# Fitting a helical minibinder to a bacterial tautomerase family protein

A surface rich in carboxylates poses a chemical problem for a binder. Acidic side chains are well solvated, and covering them is costly unless the binder offers polar partners in return, while any nonpolar groups among them call for a close, greasy fit. The site considered here, on a bacterial protein of the tautomerase family, mixes both kinds of chemistry across its helices and loops.

Target sequence: MPFVTIDLLRGKSPAYLESVSDAVHEALVEGLGMFPDDRFQVIHQLAPGELVFSRTFRGGPRSDDFIVFTITDGLDRGDEAKKAFYLALTRNLAASPGVRPADVFVKMLVTPPINFSFADGEAATDTTAREARERAALASTPTPAT

Starting binder, 94 residues: SEERERLRAIIRKLIFLVYELKDKLSPEELFRRFSGHLKEFLASNSDEKARALYTRILGEMEEAYYEGNLERLYIIMEFIVKALGRPYGVPLTR

The predicted pose of the binder on its target:
Amino acid sequence: MPFVTIDLLRGKSPAYLESVSDAVHEALVEGLGMFPDDRFQVIHQLAPGELVFSRTFRGGPRSDDFIVFTITDGLDRGDEAKKAFYLALTRNLAASPGVRPADVFVKMLVTPPINFSFADGEAATDTTAREARERAALASTPTPAT
Amino acid sequence: SEERERLRAIIRKLIFLVYELKDKLSPEELFRRFSGHLKEFLASNSDEKARALYTRILGEMEEAYYEGNLERLYIIMEFIVKALGRPYGVPLTR
């Protein structure tokens, strides 16, 4: 359910960007209980005038490796889970591709699940209800032998 | 430590299955071998949080397999090897 927007300065390799994408997704799965196949991300590679940030306000010094993670989430995860997630994300990024913790900026936006439509014009709340009914129907049917 | 090196060895087997053997094995053989190594990882790992996490993910992988959803199965397998490789310092490709 979380949708991630990643904003960073242009000039990084595809391998670097893949590692950033993996780092945030792993932190979401581990820290916030996302499904491993629930990955929705946009990576914006921006010109210097398109990403403007303080080098020193409440942190730093920040470098040109500065990254903003905007995470739109259908659930309020609670304070302790968010704090653990911020730490996991910075640890993952430091390990690969080697982003310094001082360069990691995170904002989480919480919105009701009805504000998501994954596909087909279906509200995410209807998708969840349909999937719950399908799961309940399978539980009432004998499991095939394997 | 001995546990860490044992866990790294298991992770290398999982990586090999995903990146070297996936196209050479039937989905059934791949699933059996991958599941077996992941269960060995769980049994060998003293980290209770890691055990809980990967027990859940193993369940999702099993669901994908038994539903016949091979695309989802392979996505979950790749997630597992990337996620395990990072904290244990095991490279994904050579």
């Amino acid at each position: 359910m979380p949708f991630v927007t990643i904003d960073l300065l242009r000039g990084k390799s595809p391998a670097y960007l893949e590692s950033v994408s993996d780092a945030v997704h792993e932190a979401l799965v581990e820290g916030l209980g996302m499904f491993p196949d629930d990955r929705f991300q946009v990576i914006h590679q921006l010109a210097p005038g398109e990403l403007v940030f303080s080098r020193t306000f409440r942190g730093g010094p920040r470098s040109d490796d500065f990254i903003v993670f905007t995470i739109t989430d259908g659930l309020d995860r609670g304070d302790e889970a968010k704090k653990a997630f911020y730490l996991a994300l910075t640890r993952n990024l430091a390990a690969s591709p080697g982003v310094r913790p001082a360069d990691v900026f995170v904002k989480m936006l919480v919105t009701p699940p009805i504000n998501f439509s994954f596909a087909d014009g279906e509200a995410a709340t209807d998708t969840t209800a349909r999937e719950a009914r399908e799961r309940a129907a399978l539980a009432s049917t004998p499991t095939p032998a394997t | 430590s001995e546990e860490r090196e044992r866990l790294r060895a298991i992770i290398r087997k999982l990586i090999f299955l995903v990146y070297e053997l996936k196209d050479k094995l039937s989905p059934e053989e791949l699933f059996r071998r991958f599941s077996g190594h992941l269960k060995e990882f769980l049994a060998s790992n003293s980290d209770e949080k890691a055990r809980a996490l990967y027990t859940r993910i193993l369940g999702e992988m099993e669901e994908a397999y038994y539903e016949g959803n091979l695309e989802r199965l392979y996505i979950i397998m790749e997630f597992i090897v990337k996620a395990l490789g990072r904290p244990y310092g095991v490279p994904l490709t050579r």

The binder faces the site with its third and fourth helices. Each design below adds mutations to the best design so far and is compared with it. All structures and binding outcomes are computed predictions, and none comes from an assay.

## Design 1: K24R and Y54F

Neither K24, in binder helix 1, nor Y54, in helix 3, makes lasting contact with the target. With both conservatively replaced, predicted affinity is much lower, and the mutations are dropped. The binder no longer has a reliable modelled position, a result the original contacts do not explain.

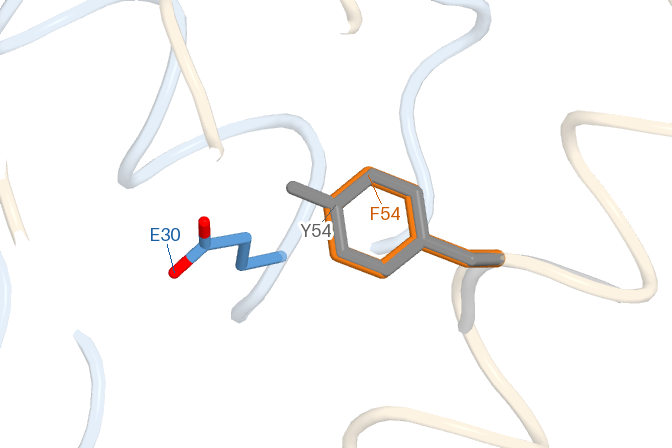
Y54F near target E30, overlaid on the earlier pose, with the old side chain in gray, the new one in orange and the target in blue. Dashes in these pictures mark polar contacts in a single prediction; the text goes by what most predictions agree on, which may be fewer bonds.

## Design 2: R72F and I76M

In binder helix 4, R72 forms a salt bridge with target D37, while I76 only grazes target P36. This pair lowers predicted affinity sharply and leaves the binding mode uncertain. Phenylalanine cannot compensate a carboxylate, which is a plausible cause, although I76M may contribute.

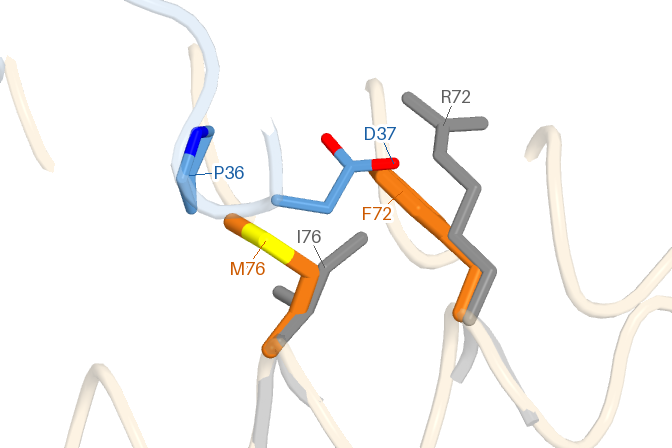
R72F and I76M overlaid on the earlier pose, with target P36 and D37.

## Design 3: Y66H and R72A

Y66, in binder helix 3, has no persistent target partner, and R72 again starts out paired with target D37. Predicted affinity is far lower, with no dependable placement of the binder. Alanine removes the charge without adding bulk, so the lost salt bridge is a suspect shared with design 2.

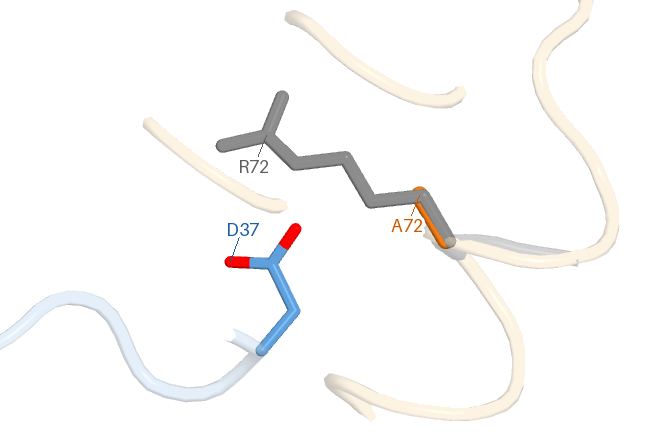
R72A beside target D37, superimposed on the earlier pose.

## Design 4: I75H and R86T

Both positions lie in binder helix 4. I75 rests against target D37. R86 lies along target A23 and N92, pairs with E26 and hydrogen-bonds to the backbone of N92 and S96. The mutations bring a large fall in predicted affinity, and no clear complex emerges. Threonine is probably too short to serve the arginine's partners, but its effect cannot be separated from that of I75H.

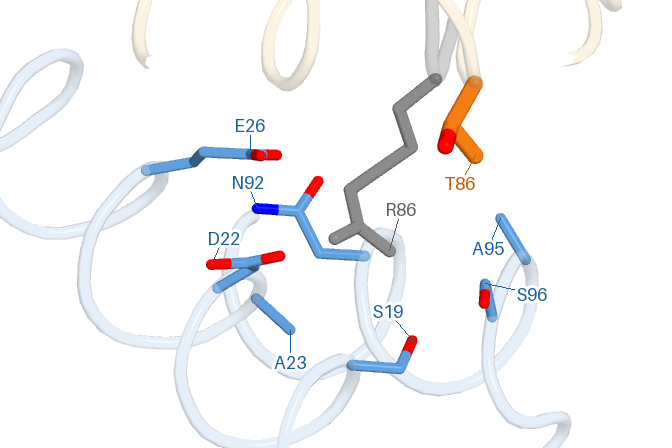
R86T on the earlier pose, among target S19, D22, A23, E26, N92, A95 and S96.

## Design 5: L53V

L53, in binder helix 3, leans on target E30. Shortening it to valine gives higher predicted affinity, and this becomes the best design so far.

V53 still touches E30. Binder Y54 now also contacts and hydrogen-bonds to that glutamate, and I76 settles against target P36. Binder K82 loses its packing against target D22. The smaller side chain may let the helices seat themselves more favorably.

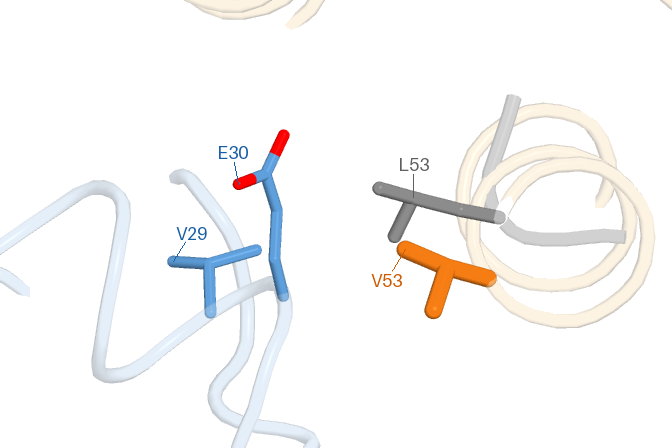
L53V with target V29 and E30.

## Design 6: L84R

L84 belongs to binder helix 4 but does not engage the target. With arginine here, predicted affinity is much lower and the docking is uncertain, so leucine stays. The new charge may disturb the binder's own packing, although the interface contacts offer no evidence either way.

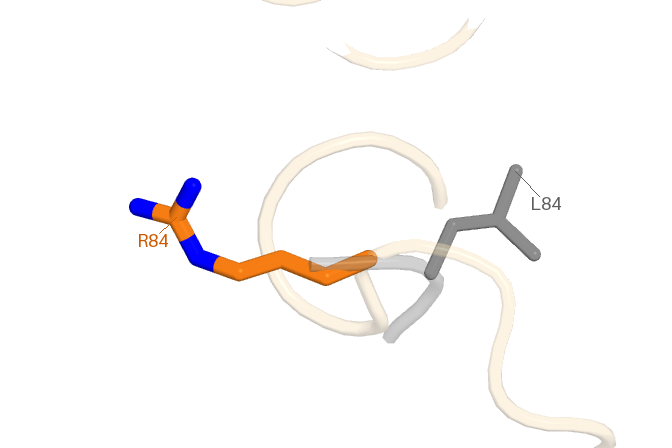
L84R overlaid on the earlier pose, with no target residue near enough to show.

## Design 7: Y54F and E60L

Binder Y54 now hydrogen-bonds to target E30. E60, also in helix 3, lies against target F35, and in the starting design it was close to the like charge of target D37. Predicted affinity is higher, and both mutations are carried forward.

F54 touches E30 without the hydrogen bond, L60 keeps the F35 contact, and K82 again packs against target D22. Leucine likely suits an aromatic neighbor better than glutamate does, and it removes negative charge near an acidic surface. The gain nevertheless belongs to the pair.

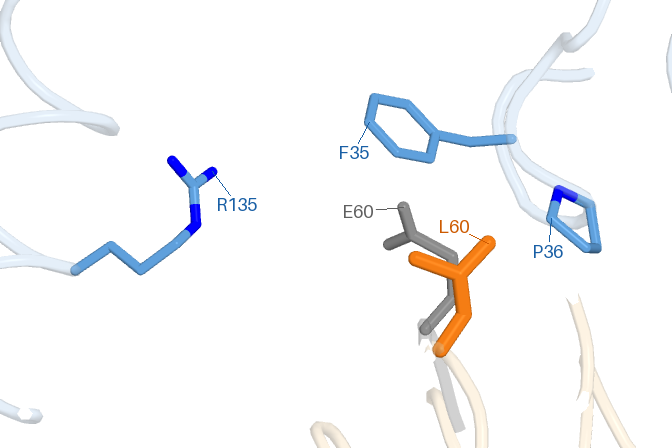
E60L with target F35, P36 and R135.

## Design 8: R86K

Binder R86 touches target A23, N92 and A95, bridges to E26 and donates hydrogen bonds to the backbone of N92 and S96. Lysine preserves its charge. Predicted affinity drops steeply, no pose can be trusted, and arginine is retained.

This single mutation shows that charge alone is insufficient in the model. Arginine's flat guanidinium group can donate hydrogen bonds across a wider span than lysine's amine, and this site appears to need that geometry.

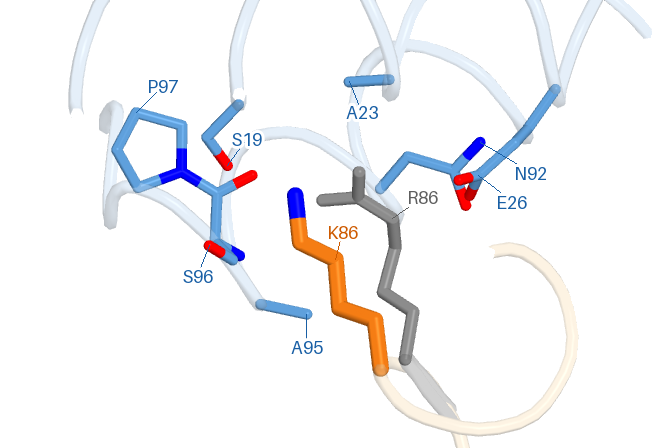
R86K placed on the earlier pose, with target S19, A23, E26, N92, A95, S96 and P97.

## Design 9: M77V

M77, in binder helix 4, has no regular contact with the target. Valine makes predicted affinity far lower and the complex ill defined, so it is not kept. The contacts give no reason, but a short, β-branched residue could weaken the helix or its internal packing.

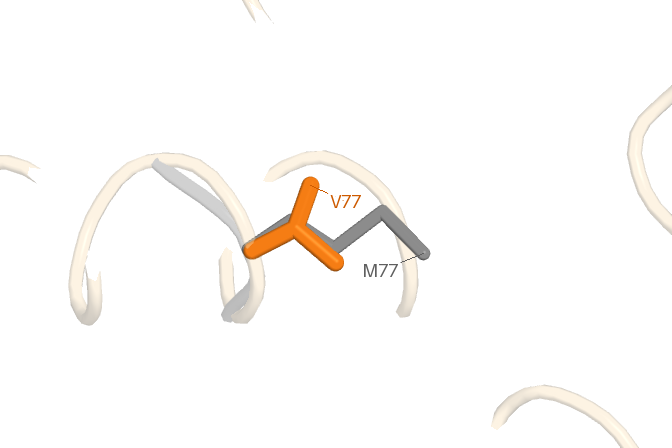
M77V superimposed on the earlier pose, with no target residue within drawing range.

## Design 10: R56S and R72Y

R56, in binder helix 3, hydrogen-bonds to the backbone of target V29 and covers G33, while R72 pairs with target D37. Replacing both gives much lower predicted affinity and no settled binding mode. Serine lacks the reach of one arginine and tyrosine lacks the charge of the other, so either loss could be responsible.

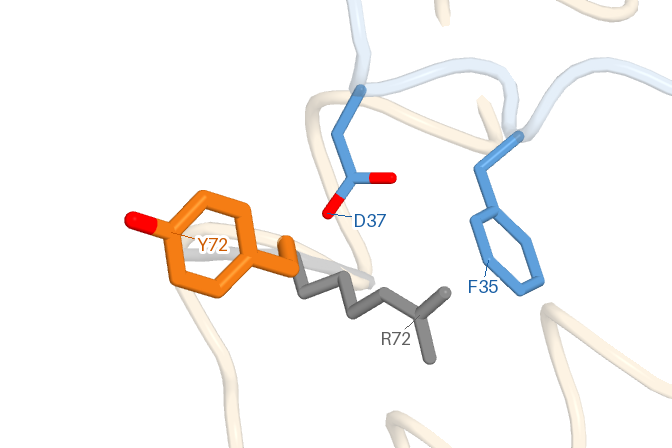
R72Y on the earlier pose, next to target F35 and D37.

## Design 11: F31Y and P87R

Neither F31, in binder helix 2, nor P87, in helix 4, holds a contact with the target. Predicted affinity rises, and the double mutant becomes the best design so far.

Y31 remains out of contact, whereas R87 forms a salt bridge with target E30. L60 extends to target P36 and R86 packs against E26, while the contacts of F54 with E30 and R86 with A95 recede. The new ion pair is the most evident explanation, though removing a proline or adding Y31 may also help.

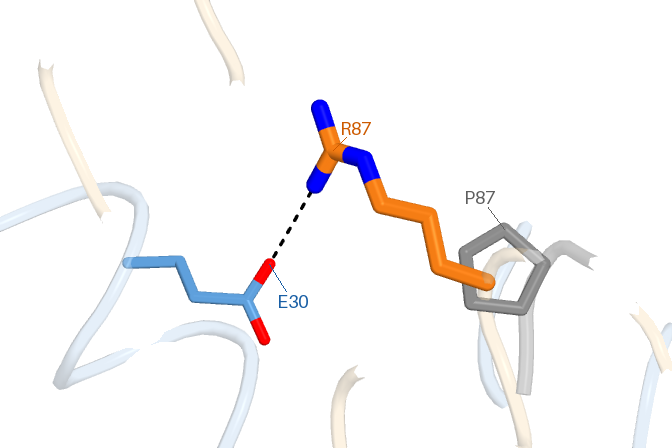
P87R and target E30.

## Design 12: F54Y and A83L

Binder F54 now only brushes target E30, and A83, in helix 4, sits against target E26. Predicted affinity is lower with these mutations, and neither is adopted.

Y54 recovers its hydrogen bond to E30 and L83 still contacts E26, but binder R87 now lies near the like charge of target R91. That repulsion, or crowding by leucine, may outweigh the hydrogen bond.

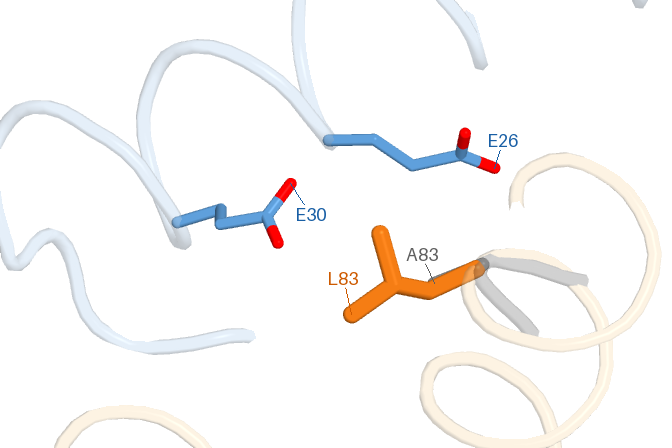
A83L with target E26 and E30.

## Design 13: F54L and L60K

In binder helix 3, F54 is at the edge of target E30, and L60 lies against target F35 and P36. The result is a much lower predicted affinity.

L54 has no lasting contact, and K60 keeps F35 but loses P36. New contacts from binder R56 to the target M34 backbone, and from I57 to target V29 and P36, do not compensate. A charge of either sign may be unwelcome at position 60, as design 7 also suggests, though position 54 changes in both cases.

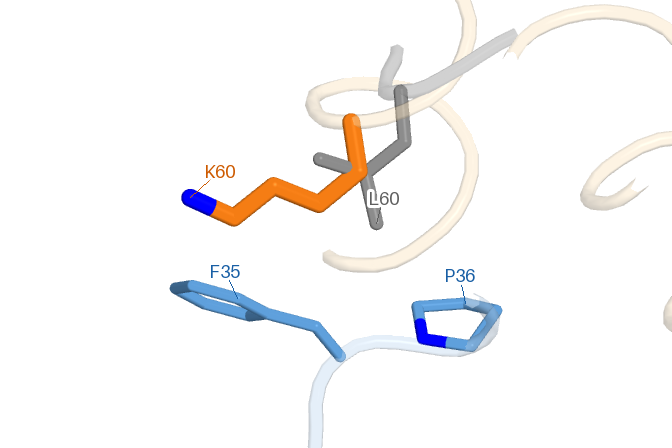
L60K with target F35 and P36.

## Design 14: V53R and R56Y

Binder V53 touches target E30, and R56 holds the backbone of target V29 while lying over G33. Predicted affinity falls by a wide margin.

R53 gains a hydrogen bond to the E30 backbone, and F54 returns to that residue. Y56, however, only skims target G33 and F35, and the bond to V29 is gone. An arginine at 53 apparently cannot stand in for the one at 56, and it may itself be too bulky.

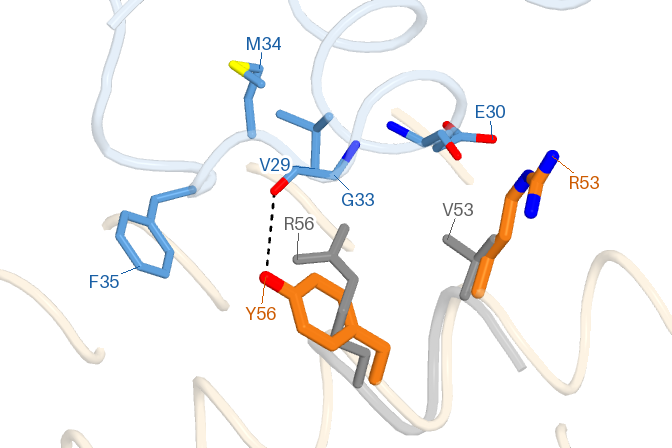
R56Y and V53R with target V29, E30, G33, M34 and F35.

## Design 15: I57M and I75Y

I57, in binder helix 3, lightly touches target V29 and P36, while I75 rests on target D37. These larger replacements yield lower predicted affinity.

M57 makes fuller contact with V29 and P36. Y75 lies against P36 and D37 and hydrogen-bonds to the P36 backbone, and R56 reaches the target M34 backbone. The contacts do not account for the decline: a busier interface need not be a better one.

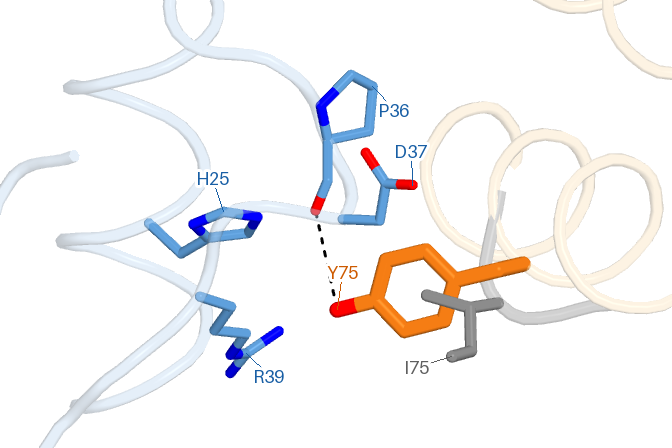
I75Y with target H25, P36, D37 and R39.

## Design 16: V53L and F79L

Binder V53 meets target E30, and F79, in helix 4, spreads over target H25, E26, V29 and P36. With leucine at both positions, predicted affinity is far lower and the pose becomes unreliable. Leucine probably fills this broad patch less well than an aromatic ring, but V53L also undoes the favorable mutation of design 5.

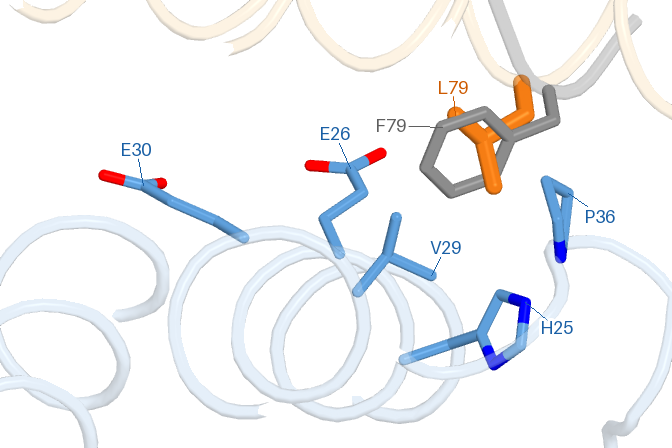
F79L with target H25, E26, V29, E30 and P36.

## Design 17: R86K and R87F

Binder R86 pairs with target E26 and bonds to the backbone of S19, N92 and S96, while R87 pairs with target E30. Predicted affinity is greatly reduced, and the binder has no well-defined place on the target. R86K alone did comparable damage in design 8, so the cost of R87F cannot be read from this result.

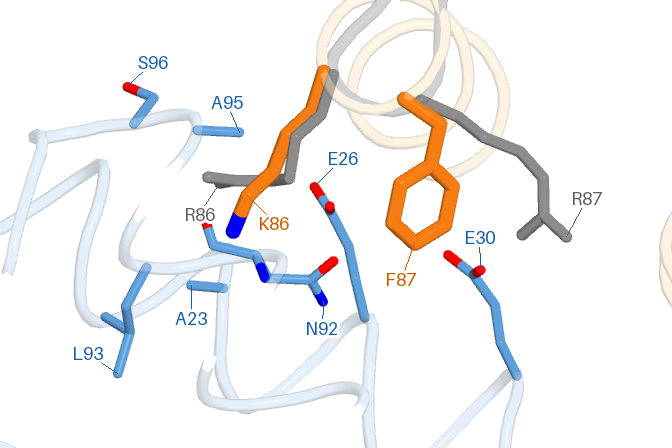
R86K and R87F overlaid on the earlier pose, with target A23, E26, E30, N92, L93, A95 and S96.

## Design 18: R56F

Binder R56, which lies over target G33 and bonds to the V29 backbone, is changed alone. Phenylalanine gives far lower predicted affinity and no credible pose. Its ring cannot donate a hydrogen bond to a backbone carbonyl. Together with designs 10 and 14, this suggests that the position needs a long, positively charged donor.

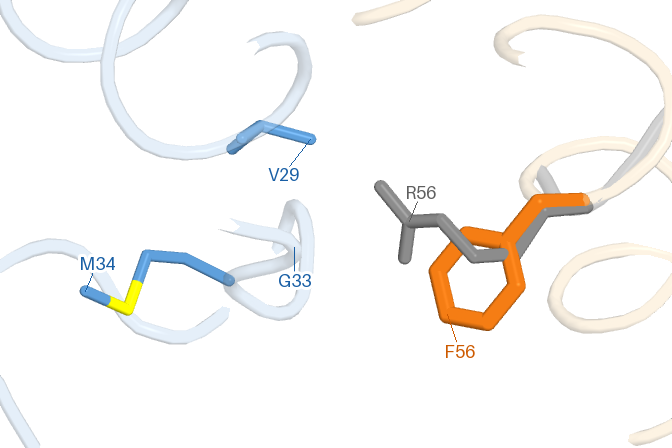
R56F on the earlier pose, with target V29, G33 and M34.

## Design 19: K24R and I75S

Binder K24 has no target partner, and I75 lies against target D37. Predicted affinity is lower, so neither mutation is kept. R24 makes no lasting contact, and S75 scarcely reaches D37. Lost packing is a reasonable explanation, although K24R also appeared in design 1 and may not be neutral.

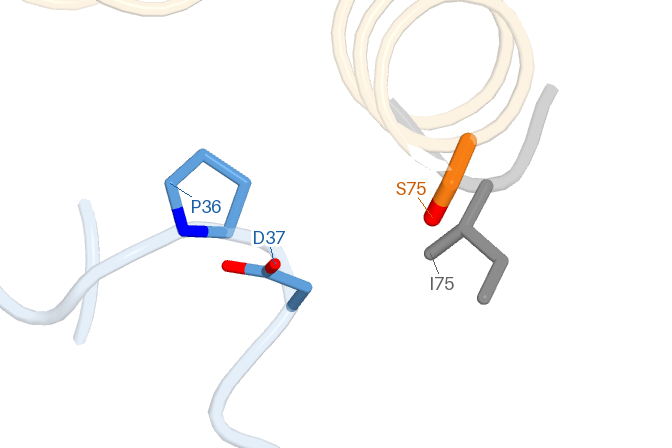
I75S with target P36 and D37.

## What the target asks of a binder

The best design overall is design 11, which carries F31Y, L53V, Y54F, E60L and P87R. Its predicted affinity is much higher than that of the starting binder, and its interface is modelled with confidence.

Final sequence: SEERERLRAIIRKLIFLVYELKDKLSPEELYRRFSGHLKEFLASNSDEKARAVFTRILGLMEEAYYEGNLERLYIIMEFIVKALGRRYGVPLTR

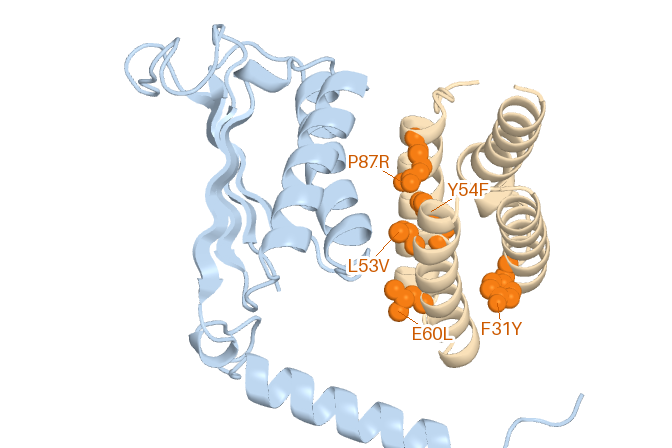
The final complex, with the target in pale blue, the binder in pale orange and the side chains that differ from the start as orange spheres.

The predictions favor a nonpolar center bordered by positive side chains. The clearest preferences, each tested by a single mutation, are for arginine at binder positions 56 and 86, where it hydrogen-bonds to the target backbone and, at 86, also pairs with target E26. R72 and R87 answer target D37 and E30, though neither is tested alone. K82 pairs with target E18 and D22 and is never varied.

At the center, the favored arrangement places binder F79 over target H25, E26, V29 and P36, with L60 against F35 and P36. I76 meets target P36, and I75 meets D37. Valine is preferred to leucine at binder position 53, and a small alanine at 83 appears to suit the approach to target E26.

The predictions argue against lysine at binder position 86, an aromatic ring at 56 and, more tentatively, a charge at 60 or a neutral residue at 72. They also caution against adding bulk merely to gain contacts, and against treating residues such as binder M77 and L84 as free to change because they do not touch the target.